The surface this binder covers is a patch made from one helix of the target and the strand and loop that lie beside it. The helix offers positive charge, polar groups and greasy side chains; the loop offers a proline and exposed backbone. The target is a response regulator from Haladaptataceae, and the sequence used may be only one domain of it. Response regulators are signaling proteins, typically switched by phosphorylation of an aspartate. The binder is a minibinder of 78 residues, mostly helical. Nobody measured binding here: the structures and the effects of every mutation came from a structure prediction model.

Target sequence: MTDDSGKAALILALGRQKRNLELLAQMLREREYAVEIATSMPEFDGLVETRDDIALAILDVDGFTEDVWKRCEQLHDRGIPMLVLAASIPPAMREEALSRGVHTLLEKPVDKADLQATIRGLLRYIRRASE

Starting binder sequence: NEERELTPEEERLLRILIRLFIIYQRAKRAGDEELKERAKEAIIRVLRRVSPEVRRRFQRIAEEELGMDDEDAIIFFL

Modelled complex:
């Protein structure tokens, strides 16, 4: 079902590999999402601080330190749903992410249809909570 | 840090990925859907086992030297 509010949902994407974020953004913009990307923690922090319209954060955590989990907690406090992508998701990482408010974790490479369905589900969830 | 020396096992897995990707491309060009899907599944299985260094190195080689297009980059690396 298409959202007829007239405003594209803003997705903020964090990742160490700019090329992969560009591919993700390309895929999401084809589905008419607005996308902002960050390739470093300072860049991500700047966007989180200045944007009040973030509907979803996608966090590709490979190559970042444990500091990423502090950001998850901050996003959680703002009511922003989070999707974590990682090459490997051991049980300790899953528990850490869930304890910090992450809604979903997906192991890379992620099937395109599964990724898109997960994003739609998370965006539907936040809309229900806010209504 | 991004270009550290690969271990012998990492080098072995990289070579396997490259060989599988060449098979995948040949099957794709030939219209051999069954072999294409089998090669795709094998590549994904290996990608889940490899270190970040091998994954990054494979992506660079595949895109810059082996002609991987954006559609396949999305399939394998996103």
């Amino acid at each position: 079902m298409t959202d007829d509010s007239g405003k594209a949902a803003l997705i903020l994407a964090l990742g160490r590999q700019k090329r992969n974020l560009e591919l993700l953004a390309q895929m999401l913009r084809e589905r008419e999402y607005a996308v902002e990307i960050a390739t470093s923690m300072p860049e991500f922090d700047g966007l989180v601080e200045t944007r009040d319209d973030i509907a979803l954060a996608i966090l590709d955590v490979d190559g970042f330190t444990e500091d990423v989990w502090k950001r998850c907690e901050q996003l959680h406090d703002r009511g922003i749903p989070m999707l974590v992508l990682a090459a490997s998701i051991p049980p300790a990482m899953r528990e850490e992410a869930l304890s910090r408010g992450v809604h979903t974790l997906l192991e890379k490479p992620v099937d395109k249809a599964d990724l898109q369905a997960t994003i739609r589900g998370l965006l539907r969830y936040i809309r229900r909570a806010s209504e | 840090n991004e270009e550290r020396e690969l271990t012998p096992e990492e080098e072995r897995l990289l070579r396997i990925l490259i060989r599988l990707f060449i098979i995948y491309q040949r099957a794709k060009r030939a219209g051999d859907e069954e072999l294409k899907e089998r090669a795709k599944e094998a590549i994904i299985r290996v990608l889940r086992r490899v270190s970040p260094e091998v994954r990054r190195r494979f992506q660079r080689i595949a895109e810059e030297e082996l002609g991987m297009d954006d559609e396949d980059a999305i399939i394998f690396f996103l």

In the starting model, binder residues D70 and E63 formed salt bridges with target R19, and Q59 hydrogen-bonded to target N20. Binder A73 and I74 lay against target L23, with D70 also touching it. At the binder's C-terminal end, L78 sat against target L24 and M27 and paired backbone to backbone with target V110. On the other side of the patch, binder I44 rested on target P109, and R56 on target Q17. This design was the first current lead.

## Step 1: R55F

R55 sat on helix 3 of the binder, where it made only slight contact with target A87. The mutation replaced a long, charged side chain with a flat aromatic one. The model predicted much weaker binding, and the current lead stayed as it was. No reliable placement of the variant came out, so there were no new contacts to read. Losing a charge and adding an exposed aromatic may have been unfavorable in this version of the binder, but the contacts could not confirm it.

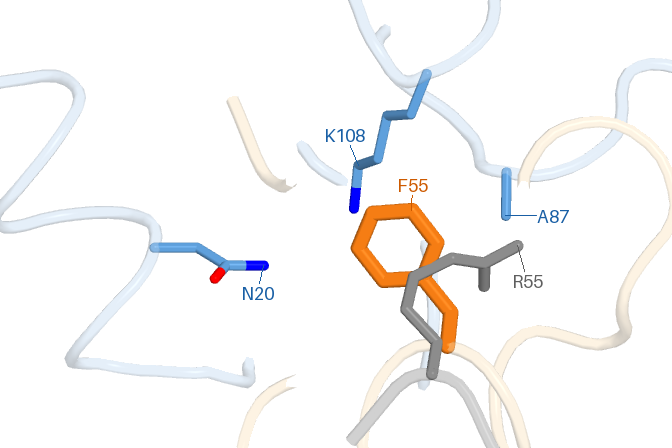
R55F, with the old side chain in gray, the new one in orange and target residues N20, A87 and K108 in blue. Only one of the repeated predictions is pictured each time, with dashes for its possible hydrogen bonds; only those that persist from model to model count as bonds in the text.

## Step 2: I18L

I18 lay on helix 1, with no lasting contact with the target. The mutation exchanged one greasy side chain for another of the same size. Predicted binding was essentially unchanged, so the lead was kept. L18 had no lasting contact with the target either, which probably explains the flat result.

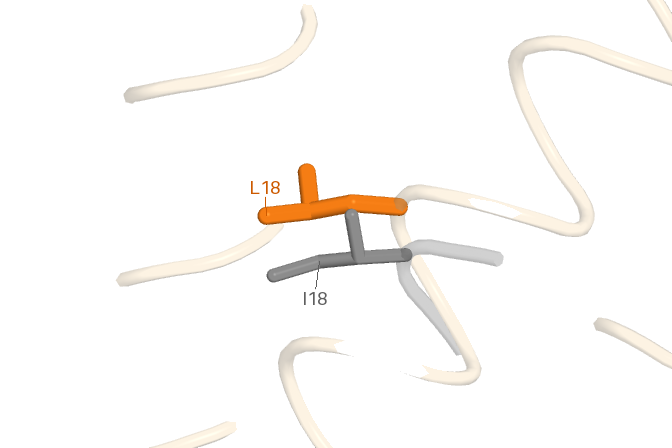
I18L on helix 1 of the binder, with no target residue close enough to be drawn.

## Step 3: L78F

L78, in the binder's C-terminal loop, packed against target L24 and M27, while its backbone paired with that of target V110. The mutation put a larger, aromatic ring in the leucine's place. The variant was less likely to bind, by the model, and the lead did not change. Its position on the target was not predicted with confidence. The ring's extra bulk may have suited this greasy spot less well than leucine did.

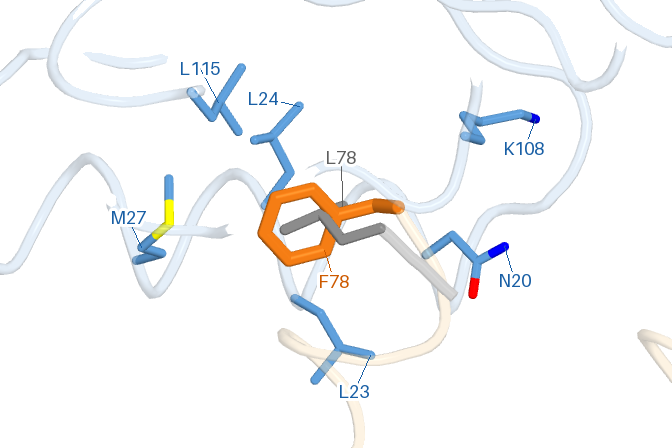
L78F beside target residues N20, L23, L24, M27, K108 and L115.

## Step 4: I75V

I75, on helix 4, just grazed target P109. The mutation trimmed it by one carbon and kept it greasy. The model saw no real difference in binding, and the lead stayed in place. V75 grazed P109 in the same way, so a contact this light probably contributed little.

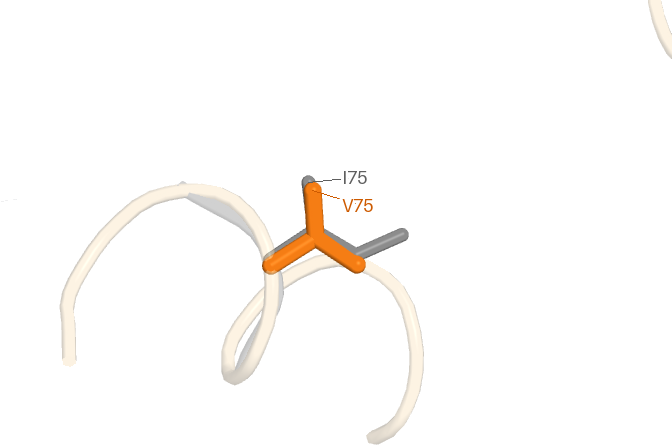
I75V on helix 4 of the binder, with no target residue close enough to be drawn.

## Step 5: R56K and F77E

Two mutations were made together. R56, on helix 3, lay against target Q17; lysine kept its positive charge. F77, near the end of helix 4, lightly touched target N20 and P109; glutamate replaced its ring with a negative charge. The pair was predicted to impair binding severely, and the lead was retained. The model gave no dependable pose, and the two effects could not be separated. F77E was the more drastic chemical change, since it put a charge where an aromatic ring had been, but its share of the loss remained unproven.

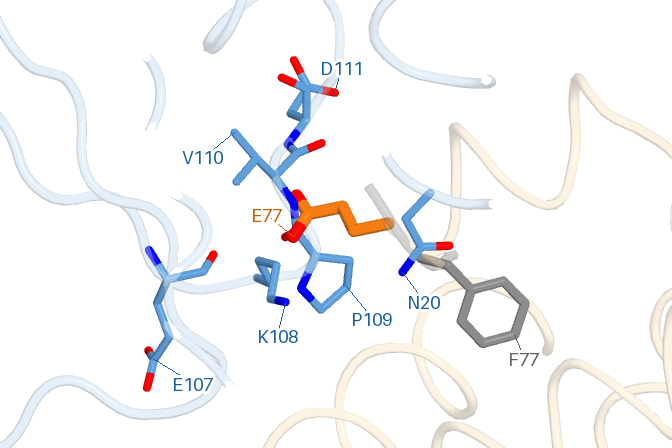
F77E laid onto the earlier design's pose, near target residues N20, E107, K108, P109, V110 and D111.

## Step 6: D70E

D70, on helix 4, formed a salt bridge with target R19 and also packed against target L23. The mutation kept the negative charge and lengthened the side chain by one carbon. Predicted binding was weaker, and the lead held. Without a confident pose, the fate of the salt bridge was unknown. Because the charge was the same, the added length was the likeliest problem.

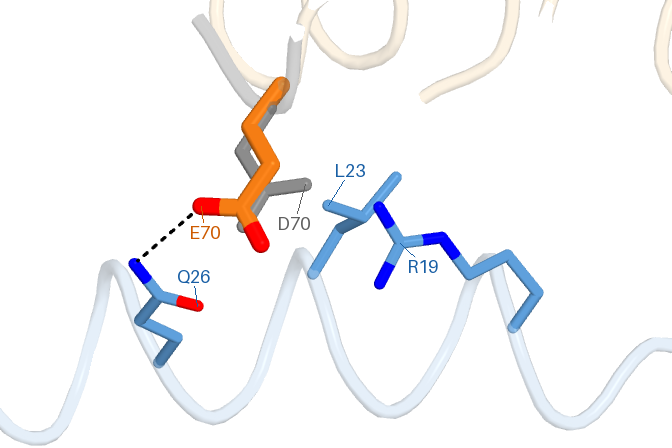
D70E beside target residues R19, L23 and Q26.

## Step 7: I44W and A73V

Two mutations were again combined. I44, on helix 2, packed against target P109, and tryptophan offered a much larger aromatic surface there. A73, on helix 4, packed against target L23, and valine made it slightly bulkier. The double mutant was predicted to bind more tightly, and it became the current lead, carrying both mutations forward.

W44 now covered target P109, V110 and D111, while V73 still packed against L23. Elsewhere, binder R48 gained a hydrogen bond to the backbone of P109, and L78 lost its contact with M27. The broad aromatic side chain probably helped by covering more of the loop, although this step alone could not divide the credit between the two mutations.

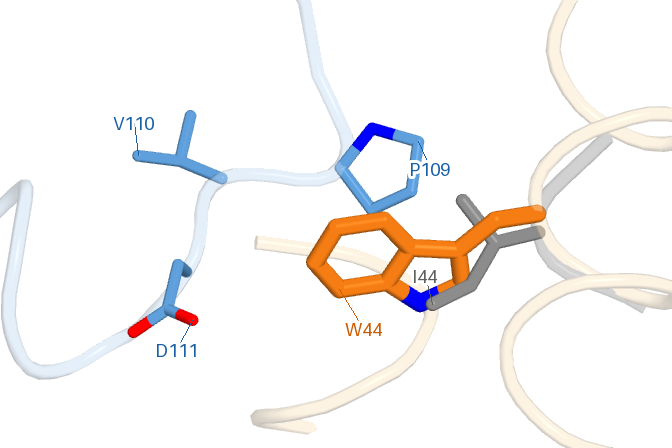
I44W beside target residues P109, V110 and D111.

## Step 8: V73A and I74A

This pair trimmed two neighbors on helix 4. V73 and I74 both packed against target L23, and alanine shortened each of them; at position 73 it also restored the starting residue. The predicted strength of binding barely moved, and the lead was left alone. A73 still packed against L23, A74 only brushed it, and L78 regained its contact with M27. Other greasy contacts around L23 may have made up for the lost bulk. The result also hinted that W44 mattered more than V73 in the previous step, though two opposing effects could have hidden each other here.

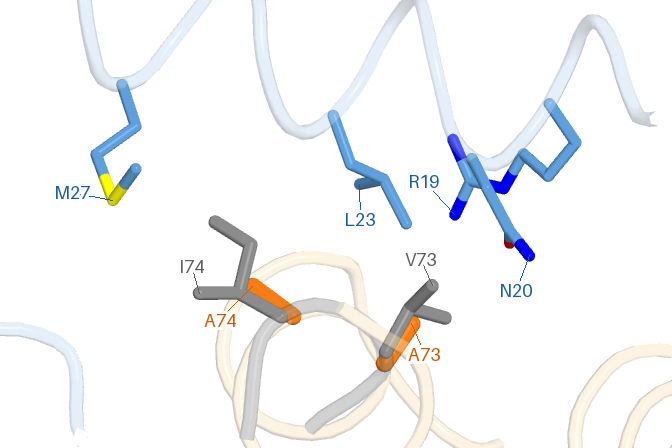
V73A and I74A beside target residues R19, N20, L23 and M27.

## Step 9: I74E and L78F

I74 packed against target L23, and glutamate would place a negative charge there. L78 by now packed against target N20 and L24, with its backbone still paired to V110; phenylalanine was tried there again. Together, the mutations were predicted to weaken binding greatly, so the lead remained. No trustworthy pose emerged. A charge facing greasy L23 was a plausible cause, but L78F had also done poorly alone in the starting design, and the pair left the blame shared.

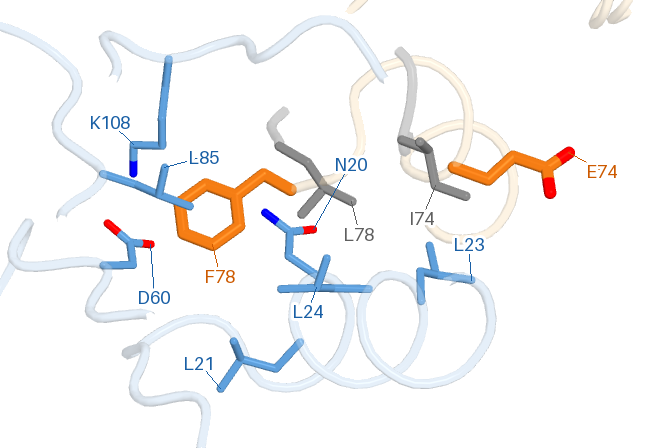
I74E and L78F near target residues N20, L21, L23, L24, D60, L85 and K108.

## Step 10: D70S and F77K

D70 still held its salt bridge with target R19 and its packing against L23. Serine is shorter and uncharged. F77 lightly touched target N20 and K108, and lysine replaced its ring with a positive charge. By the model, this double mutant was far less likely to bind, and the lead stood. Its pose was too uncertain to show contacts. Serine could not have kept the salt bridge, and lysine would have brought a like charge near K108; either could have done harm.

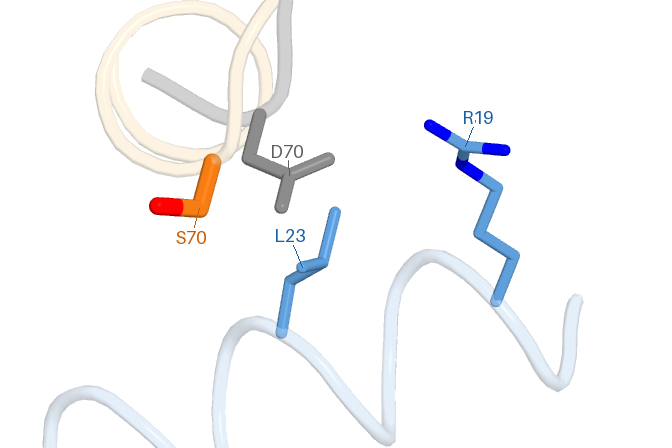
D70S beside target residues R19 and L23.

## Step 11: R48M

R48, on helix 2, used its side chain to hydrogen-bond to the backbone of target P109. Methionine is also long and flexible, but greasy and uncharged. The model predicted weaker binding, and the lead was kept. M48 made only passing contact with target K108 and P109. The likely reason was the lost hydrogen bond, which methionine's side chain could not replace.

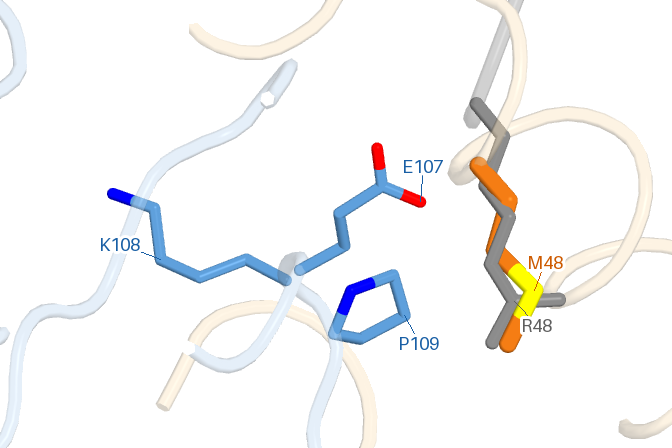
R48M beside target residues E107, K108 and P109.

## Step 12: D70V and L78Y

At position 70, valine removed the charge that paired with target R19 but kept a greasy surface for L23. At position 78, which packed against target N20 and L24, tyrosine brought a ring with a hydroxyl group. The two together were predicted to bind more weakly, and the lead was unchanged.

V70 still packed against L23, but the salt bridge was gone. Y78 kept the backbone pairing with V110, packed against N20, L21, L24, D60 and L85, and added a hydrogen bond to D60. So the variant lost ground despite richer contacts at position 78. The missing salt bridge may have outweighed them, though the pairing prevented a firm answer.

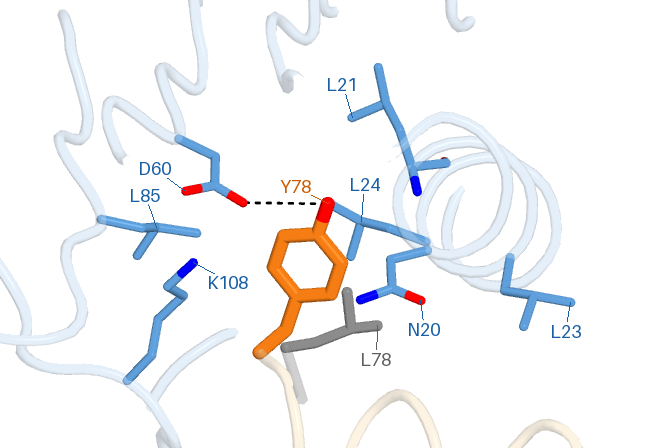
L78Y beside target residues N20, L21, L23, L24, D60, L85 and K108.

## Step 13: R55F

The mutation from the first step was tried again, now in a binder that carried W44 and V73. R55 still made only slight contact with target A87. This time the mutation was predicted to improve binding, and the variant became the current lead.

F55 packed against target A87 and K108. Nearby, binder P52 came to rest on target S88, and V73 extended its contacts to R19 and N20. The aromatic ring probably gave this edge of the interface a greasy contact that arginine had not. Why it failed in the starting design was not clear; the changed background, W44 and V73, may have mattered.

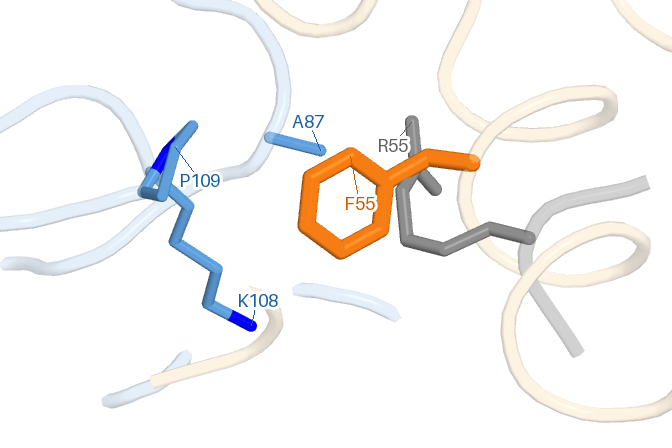
R55F in the later design, beside target residues A87, K108 and P109.

## Step 14: D70E

The aspartate-to-glutamate mutation was also repeated in the new background. D70 formed its salt bridge with target R19 and packed against L23. Binding was predicted to be much weaker, and the lead did not move. This time the pose was readable: E70 still packed against L23 but no longer formed the salt bridge, and V73 lost its contacts with R19 and N20, while I74 gained one with K112. The right charge was evidently not enough in the model; the longer side chain seemed to fit this spot poorly.

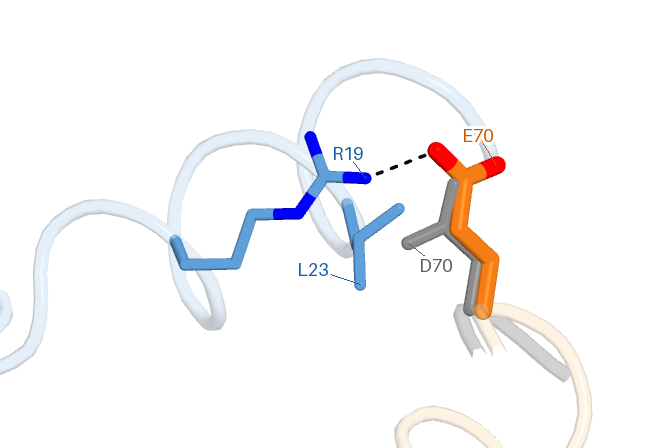
D70E in the later design, beside target residues R19 and L23.

## Step 15: R48S and Q59N

R48 held the hydrogen bond to the backbone of target P109, and serine is far shorter. Q59, on helix 3, hydrogen-bonded to target N20, and asparagine kept the same amide group on a shorter side chain. Predicted binding fell, and the lead was retained.

S48 made no lasting contact with the target, whereas N59 hydrogen-bonded to both Q17 and N20. Elsewhere, W44 lost its contact with V110, F77 lost a backbone hydrogen bond to N20, and L78 gained contact with L23. Serine was probably too short to replace arginine, which would agree with the result for R48M, but a cost from Q59N could not be excluded.

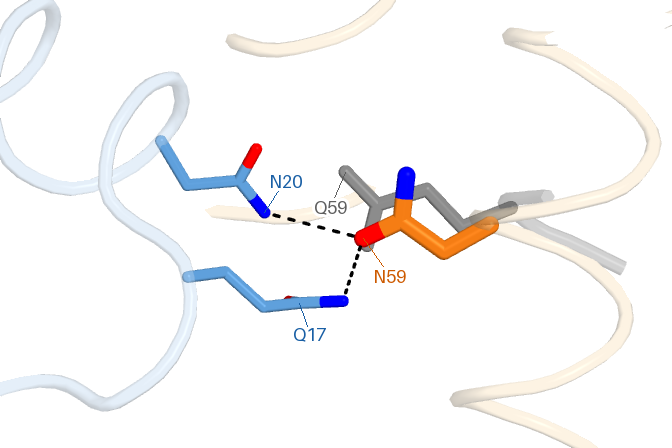
Q59N beside target residues Q17 and N20.

## Step 16: P52T and V73W

P52, at the start of helix 3, packed against target S88; threonine is similar in size but more polar. V73 packed against target R19, N20 and L23, and tryptophan is much larger. The model expected a large loss of binding from this pair, and the lead stayed.

T52 touched A87 instead of S88, and W73 contacted the same three residues as V73 had. However, F77 lost its backbone hydrogen bond to N20, and L78 lost its packing there. The bulk of W73 may have disturbed these neighbors, but P52T was not tested separately.

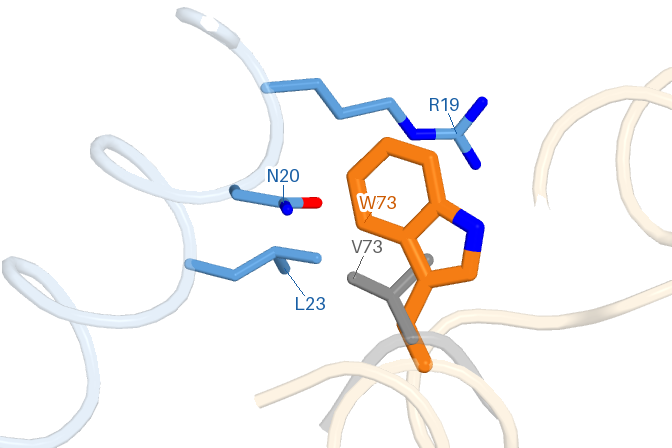
V73W beside target residues R19, N20 and L23.

## Step 17: P52L

The last mutation also replaced P52, which packed against target S88, this time with a larger, fully greasy side chain. The variant was predicted to bind more tightly and became the current lead. L52 packed against target D62 rather than S88, while I74 gained contact with K112 and L78 with L23. Leucine's greater reach may have helped, but a greasy contact with an acidic residue does not by itself explain the gain.

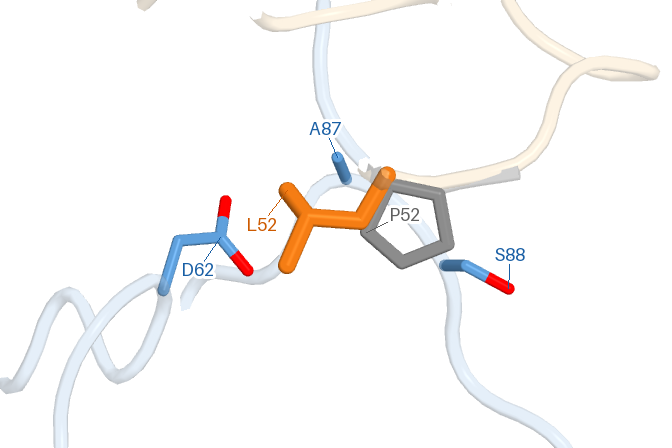
P52L beside target residues D62, A87 and S88.

## The final design

The best design overall was this last lead, which carried I44W, P52L, R55F and A73V. Its predicted binding was much stronger than that of the starting design, and its modelled interface was confident.

Final binder sequence: NEERELTPEEERLLRILIRLFIIYQRAKRAGDEELKERAKEAIWRVLRRVSLEVFRRFQRIAEEELGMDDEDVIIFFL

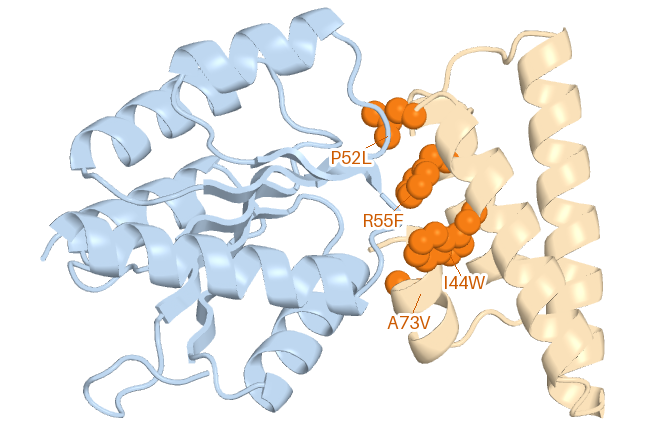
The whole final complex, with the target in pale blue, the binder in pale orange and the side chains that differ from the start as orange spheres.

## What this target wants from a binder

The predictions favor a binder that grips the target's helix and its proline-containing loop together. Toward the loop, they favor a large aromatic at position 44, over P109, V110 and D111, although W44 arrived together with A73V. They favor arginine at 48 to reach the backbone of P109: methionine alone did worse, as did serine alongside Q59N. Phenylalanine at 55 suited A87 and K108, but only once W44 and V73 were present. Leucine at 52 helped for reasons the contacts leave partly open.

Toward the helix, the clearest preference is for aspartate at 70, facing R19 and L23. Glutamate was worse in two backgrounds, and serine and valine appeared only in losing pairs. E63, also bridged to R19, was never varied. Leucine is the favored residue at 78; phenylalanine did worse alone, and both aromatics tried there appeared in weaker pairs. Around L23, position 73 accepted alanine or valine, while tryptophan came in a pair with a large predicted loss. Position 74 tolerated alanine in a pair, but glutamate was part of a severe loss.

The things to avoid, then, are lengthening or neutralizing D70, removing R48's polar reach and, more tentatively, placing charges at 74 or 77 or heavy bulk at 73. Positions that barely meet the target, such as 18 and 75, offered little to gain from small greasy swaps. The two attempts at R55F add a broader lesson: a mutation's predicted effect can depend on the residues already around it.